User: The target is an S1 RNA-binding domain-containing protein from Spiroplasma, possibly just one domain of it.

Target sequence: MIKNNDNSVDGNTTDNSMTDVIEENNTKPVSFSVNQEIEVTPTGFKEYGVFCDCGNGYTGLVHISRITTKFVKNVSEYFTIGKPFTAKVIEVHEKTKKLSLSTKEFDLESNNSQN

Starting binder, a 65-residue minibinder: SWEVRREIRQARRLYRRAMRLARRRGDPQLAEHLFMEFEIAVEKATVRALREAKALFRSLIRILQ

This is the structural model for those sequences.
Amino acid sequence: MIKNNDNSVDGNTTDNSMTDVIEENNTKPVSFSVNQEIEVTPTGFKEYGVFCDCGNGYTGLVHISRITTKFVKNVSEYFTIGKPFTAKVIEVHEKTKKLSLSTKEFDLESNNSQN
Amino acid sequence: SWEVRREIRQARRLYRRAMRLARRRGDPQLAEHLFMEFEIAVEKATVRALREAKALFRSLIRILQ
């Protein structure tokens, strides 16, 4: 518990203050898994899909072909920037912290998703 | 297998076209996502994964060109 990672045991206060460079809450070794359903937040629309903040430094994309089984004319009819929604993880790329997402498995409605 | 290698060549060709369009549009988020999709498809090395990647790239090319 005492953070003496290198600490001089000297009690000379030398390292105690310096060990304040301690453990940040460096917590998230945990990543995402394929087929996991997660809550993500849209951050930007593109013609080809919606980019999302997925947490833990990950970003994701719901490609327009993965929004619903119906034809999608405008991506923005299905999502609202800043309003979280549930998506299924299709692929995980840990090296770049990117996810490929789908909402095709959920029966989304245009413009009337619940808040 | 020869089928997988052919699929990789085809996917790479489409990937490069989509990437060029992403760069021309100044869309680094798309560029990063394209890289991810291509790398995963090649790592899986299955005809199904590579065909799904090709379909994604074709869709992006059609939208962006």

Where does it sit?

Expert: Its second and third helices and a loop lie against target strands carrying K46, F51, L61, H63, E91, H93 and K98, and loops carrying Y48, K95 and T96. All structures and binding effects here, however plausible, are computed rather than measured.

User: In the first trial, what does R25D/E39D do to recognition of the target?

Expert: Predicted recognition improves, and this becomes the working design. Position 25, in helix 1, gives up its salt bridge to target E47. In helix 2, the shorter D39 keeps the hydrogen bond to target H93 and adds a salt bridge to K95, while binder M36 gains contact with L99. Either change could be responsible.

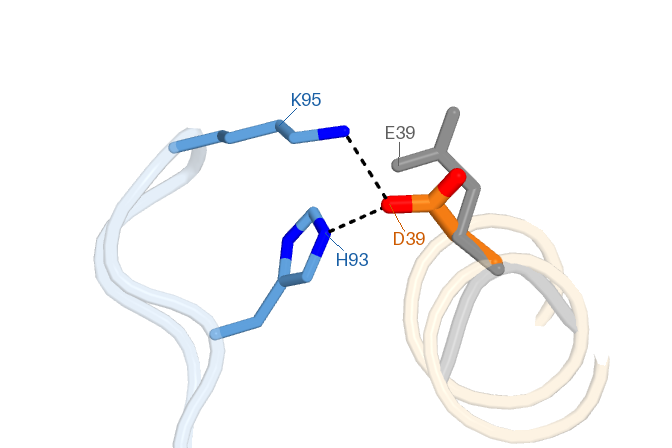
E39D beside target H93 and K95, with the old side chain gray, the new one orange and target residues blue. In every panel, a dashed line is a polar contact in that particular model; only those that persist from model to model count as bonds in the text.

User: Does D27Y/H33I/M36H/K44Y compromise binding relative to the working design?

Expert: Yes, severely: the prediction finds no reliable placement. The changes remove the loop aspartate's bonds to target K46 and Y48 and binder K44's salt bridge to E91, and replace two central helix 2 residues. Their effects cannot be separated.

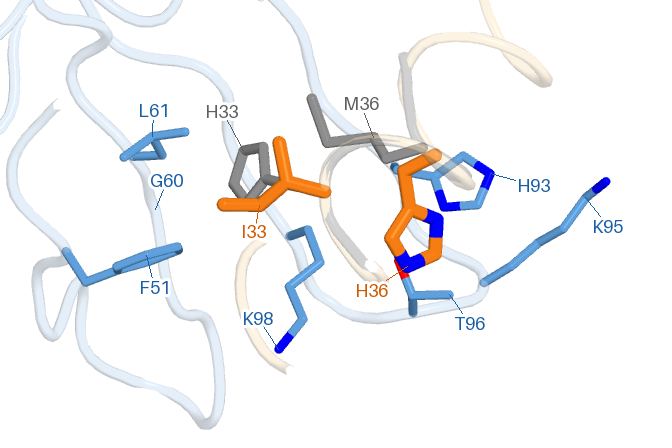
H33I and M36H laid onto the earlier pose, near target L61, H93 and K98.

User: How does D27L/L64V change affinity?

Expert: It probably lowers it sharply. Leucine can form neither D27's salt bridge to target K46 nor its hydrogen bond to Y48. In helix 3, the smaller V64 only grazes Y48, so that tyrosine plausibly loses support from both positions.

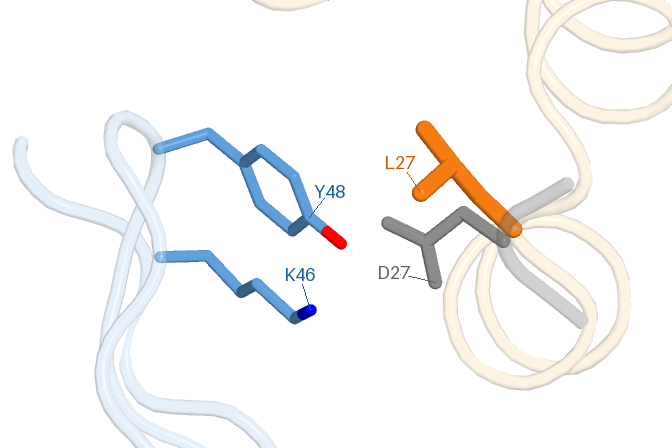
D27L with target K46 and Y48.

User: Does D27T/S59Y weaken the interaction?

Expert: Yes, greatly, in the model. Neutral T27 loses the K46 bridge and just brushes target Y48. Y59, in helix 3, reaches target I64, but binder H33 loses contact with S100 and binder L60 with H63. The new contact apparently cannot make up for these losses.

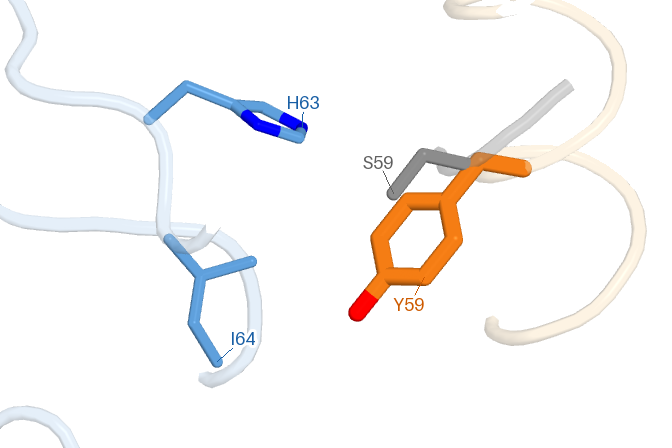
S59Y with target H63 and I64.

User: With Q29E/E37M/L56I/L60I, does the binder become less sticky?

Expert: No, it is predicted to be stickier, and all four changes enter the working design. In helix 2, E29 still rests against target F51, while M37 gives up a hydrogen bond to S100. In helix 3, both isoleucines keep contact with target H63, and I60 with Y48. Binder H33 leaves S100 for F51 and G60, and M36 loses L99. A subtly better fit may explain the gain, but no single change can claim it.

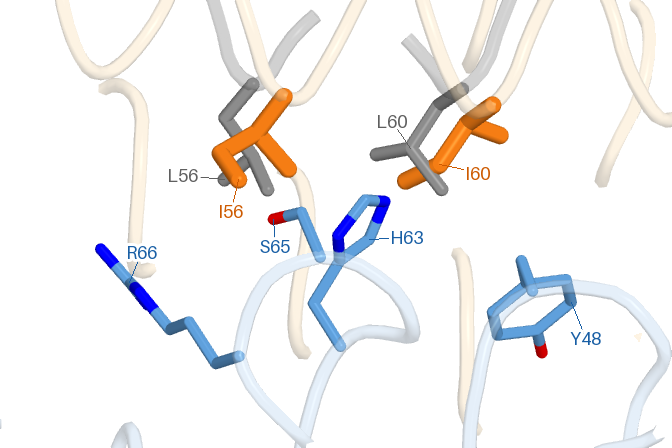
L60I and L56I near target Y48, H63, S65 and R66.

User: Does E29F/L30Y/M36Y/I56L favour binding or disfavour it?

Expert: It strongly disfavours predicted binding, leaving no dependable arrangement. Three aromatic rings arrive in helix 2, where the old side chains met target F51, Y48, H93 and K98, so crowding is a possible cause. I56L merely restores the starting residue.

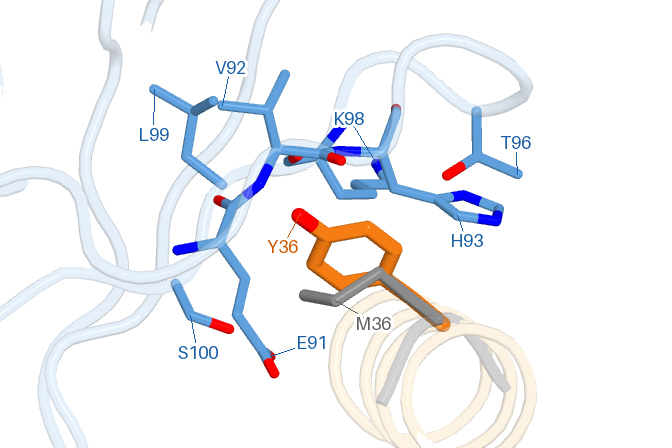
M36Y laid onto the earlier pose, near target H93, K98 and S100.

User: How is recognition affected by E29Q/M37E/D39E/I56L?

Expert: Predicted recognition suffers badly. All four restore starting residues. E37 bonds to target R66 and S100, but E39 loses the K95 bridge, binder F35 leaves T96, and binder S59 loses its hydrogen bond to H63. Gaining a salt bridge does not guarantee a better interface.

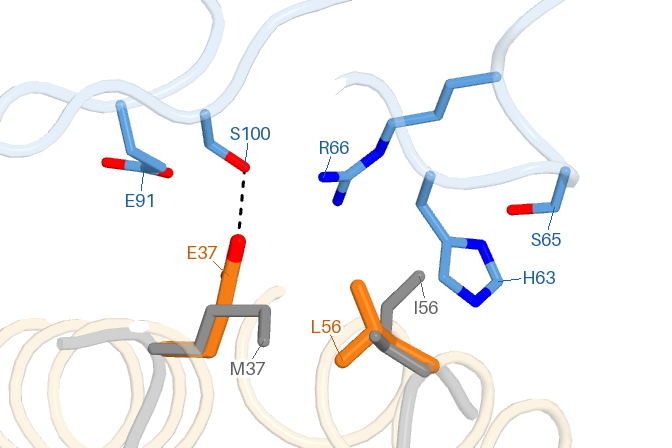
I56L and M37E near target H63, R66 and S100.

User: Is binding compromised by E29D/D39L?

Expert: Yes, it is expected to weaken. D29 still meets target F51, but nonpolar L39 can neither hydrogen-bond to H93 nor pair with K95, and binder F35 loses T96. Weaker attachment at this edge of the site is a reasonable explanation.

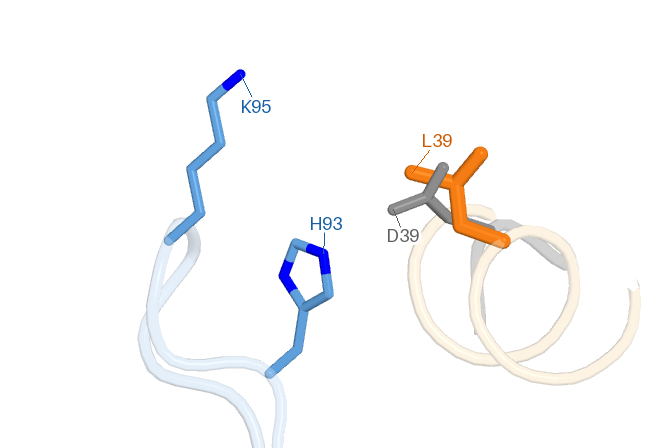
D39L with target H93 and K95.

User: What happens to affinity with L30M/F35I/D39Q/I56V?

Expert: It probably falls steeply, and no trustworthy complex emerges. The changes remove the ring lying against target H93 and T96 and the charge facing K95, and reshape the side chains beside Y48 and H63. Modest losses may add up.

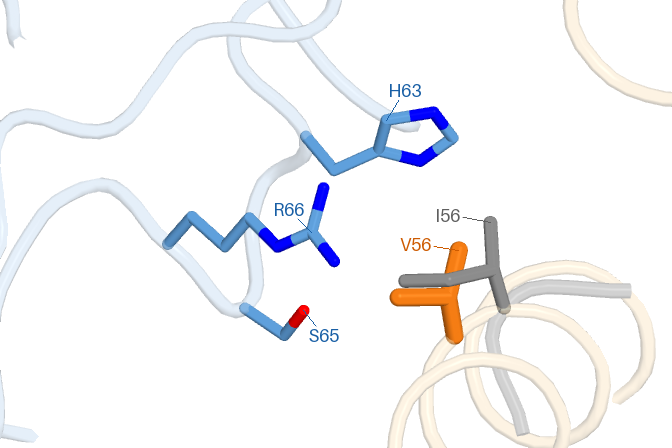
I56V near target H63, S65 and R66.

User: Is the interaction weaker with L30N/E32D/K44R/S59A?

Expert: Yes, the predicted interaction is much weaker. N30 still meets target Y48, though with a polar group, and D32 keeps the K98 bridge. R44, in helix 2, fails to hold target E91 despite its charge, and A59 lacks the hydroxyl that bonded to H63. Preserving charge need not preserve a contact.

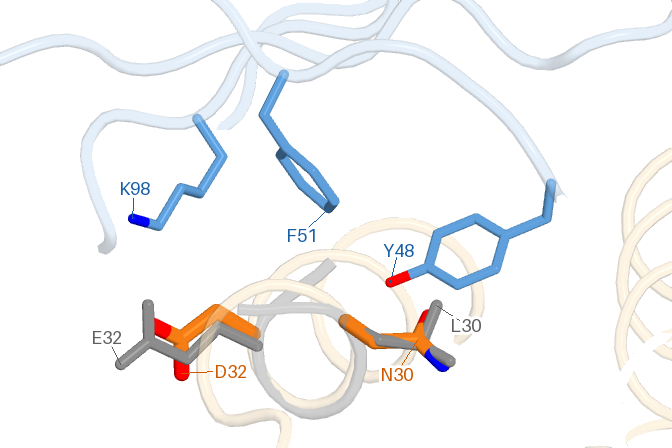
E32D and L30N near target Y48, F51 and K98.

User: Does L30F/E32R/H33N/L64G make the binder less sticky?

Expert: Yes, far less by prediction, with no settled position. R32 puts a positive charge where glutamate paired with target K98. N33 removes the ring nestled among F51, G60 and L61. Both leucines against target Y48 are also replaced, one by glycine, which has no side chain.

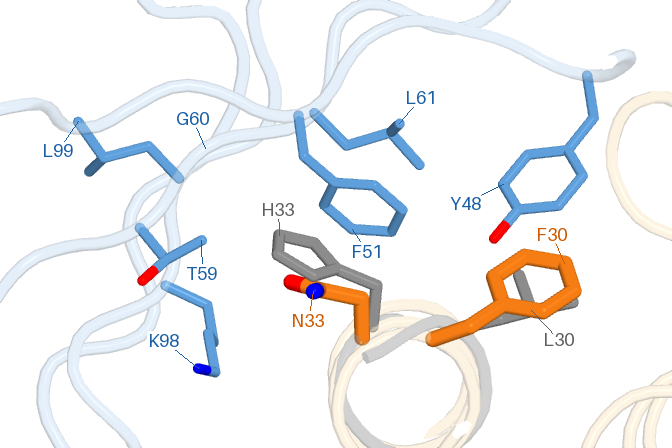
H33N and L30F laid onto the earlier pose, near target Y48, F51 and L61.

User: Is binding favoured or disfavoured by D27N/E32I/M36T/S59D?

Expert: Heavily disfavoured in the model, which cannot place the binder with confidence. The acids facing target K46 and K98 both disappear, threonine has less reach than methionine toward H93 and S100, and the serine bonded to H63 becomes charged. Any of these could contribute.

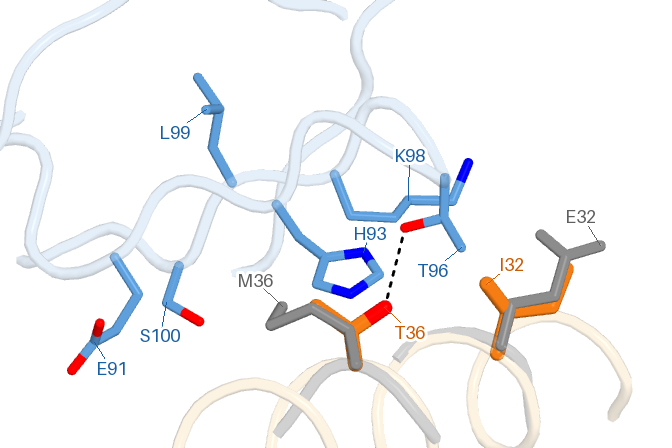
M36T and E32I near target H93, K98 and S100.

User: What is the effect of L30F/M37R/D39H/L64W on recognition?

Expert: Computed recognition drops sharply, and the binder's position is uncertain. Large rings replace both leucines against target Y48 and may crowd it. R37 adds positive charge near target R66, while H39 removes the acid facing K95.

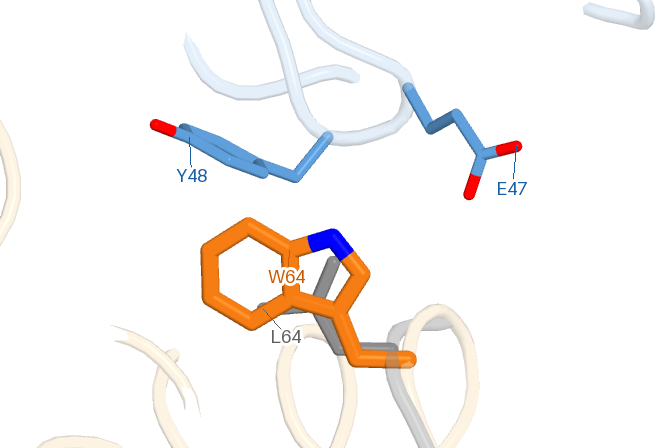
L64W laid onto the earlier pose, beside target E47 and Y48.

User: Compared with the working design, does L30F/E32Q/M36D/I60V compromise binding?

Expert: Yes, the predicted loss is large, and the binder shifts. F30 spreads across target Y48, F51 and L61, and D36 hydrogen-bonds to T96. However, Q32 loses the K98 bridge, D36 leaves K98 and S100, and the smaller V60 loses Y48 and scarcely reaches H63. Binder F35 and S59 also lose contacts. The new contacts seem a poor exchange.

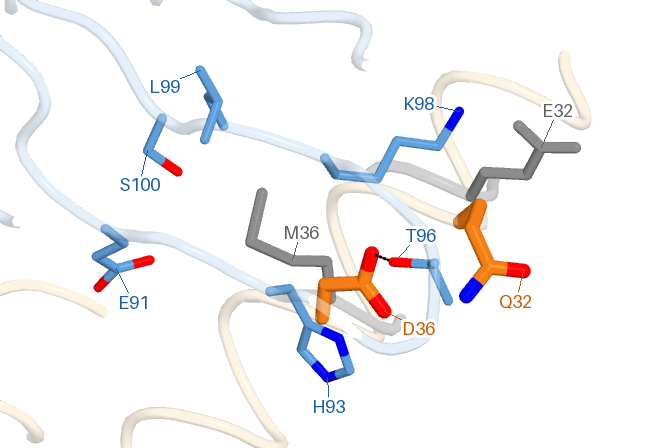
M36D and E32Q near target H93, T96 and K98.

User: How does affinity respond to E29R/E32K/D39E/L64I?

Expert: It probably drops a long way, again with a shift in position. R29 and I64 keep their contacts with target F51 and Y48, but the bridges to K98 and K95 vanish. Turning two acids into bases near target K98 plausibly replaces attraction with repulsion.

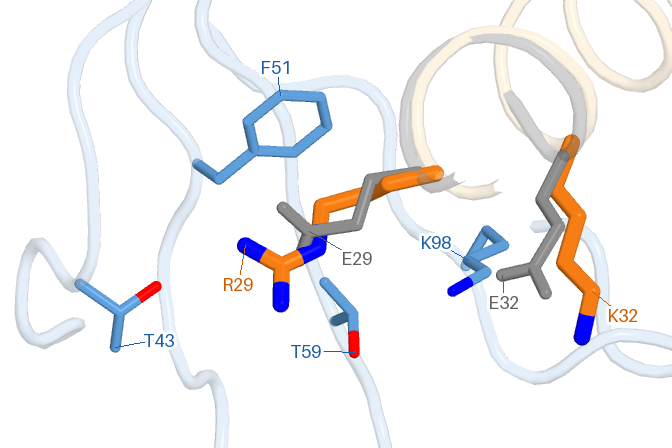
E29R and E32K near target F51 and K98.

User: Does W2Y/F35Y/D39E/I40V weaken the interaction?

Expert: No, the predicted interaction is essentially unaffected, and the working design stays as it is. Position 2, in helix 1, has no lasting target contact either way. Y35 keeps target T96 but loses H93, and V40 still meets E91 and H93. E39 retains the H93 hydrogen bond without the K95 bridge, suggesting that this bridge is dispensable, unless another change compensates.

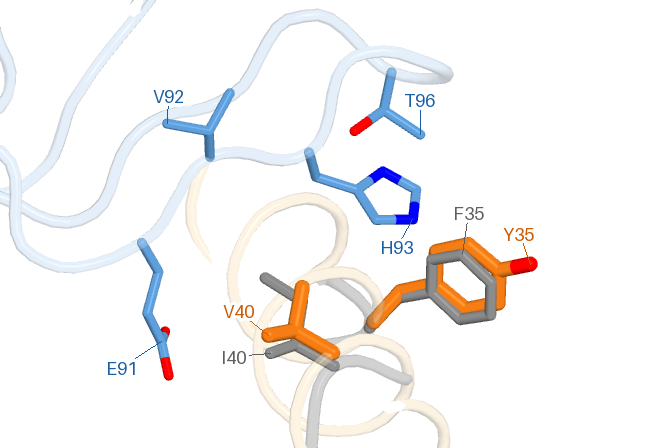
I40V and F35Y near target E91, H93 and T96.

User: Is the E29K/E32R/D39E/L64I variant less sticky?

Expert: Yes, it is expected to be far less sticky, and no convincing complex forms. I64 reshapes the contact with target Y48, and D39E has already appeared in a tolerated combination. The charge reversals at binder positions 29 and 32, near target K98, are again the likeliest cause.

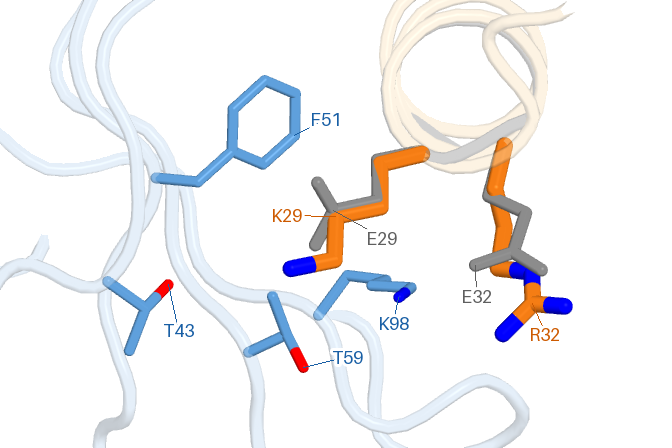
E32R and E29K near target F51 and K98.

User: Does E29K/L30E/H33R/F35Y favour binding or disfavour it?

Expert: The prediction strongly disfavours it and gives no reliable placement. F35Y was tolerated in other company. Suspicion falls on the charge placed against target Y48 by E30, the long, positive R33 replacing the ring beside L61 and K98, and the charge reversal at 29.

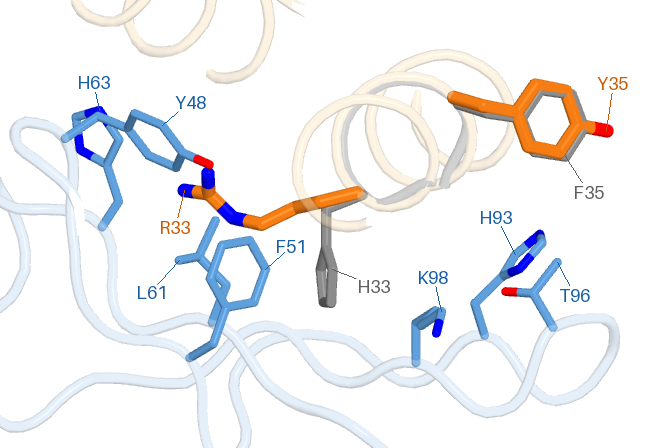
H33R and F35Y laid onto the earlier pose, near target L61, H93 and K98.

User: Which design is best overall?

Expert: The one carrying R25D/Q29E/E37M/E39D/L56I/L60I. Its predicted binding is far better than the starting design's, and its interface is modelled with confidence.

Final sequence: SWEVRREIRQARRLYRRAMRLARRDGDPELAEHLFMMFDIAVEKATVRALREAKAIFRSIIRILQ

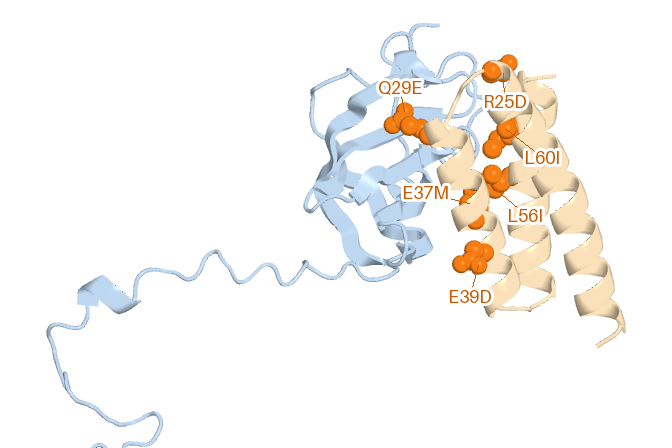
The final complex, with the target pale blue, the binder pale orange and side chains that differ from the start as orange spheres.

User: What does this target want from a binder?

Expert: The predictions favour acids facing its lysines and medium-sized side chains fitted around its rings, though every trial combines changes, so individual preferences are inferences.

On the binder, that means D27 for target K46 and Y48, E32 for K98, and an acid at 39 to hydrogen-bond with H93. K44 pairs with target E91. Aliphatic L30, I60, I63 and L64 surround target Y48, while I56, I60 and the S59 hydroxyl hold H63. In the centre, the models favour H33 against target F51, G60 and L61, flexible M36 across H93, K98 and S100, and E29 beside F51. There appears to be some latitude for phenylalanine or tyrosine at 35, aspartate or glutamate at 39, and isoleucine or valine at 40.

The predictions argue against losing the acid at 27 or 32, positive charge at 29 or 32, replacing H33 or M36, and bulky rings or polar groups in place of the leucines beside target Y48.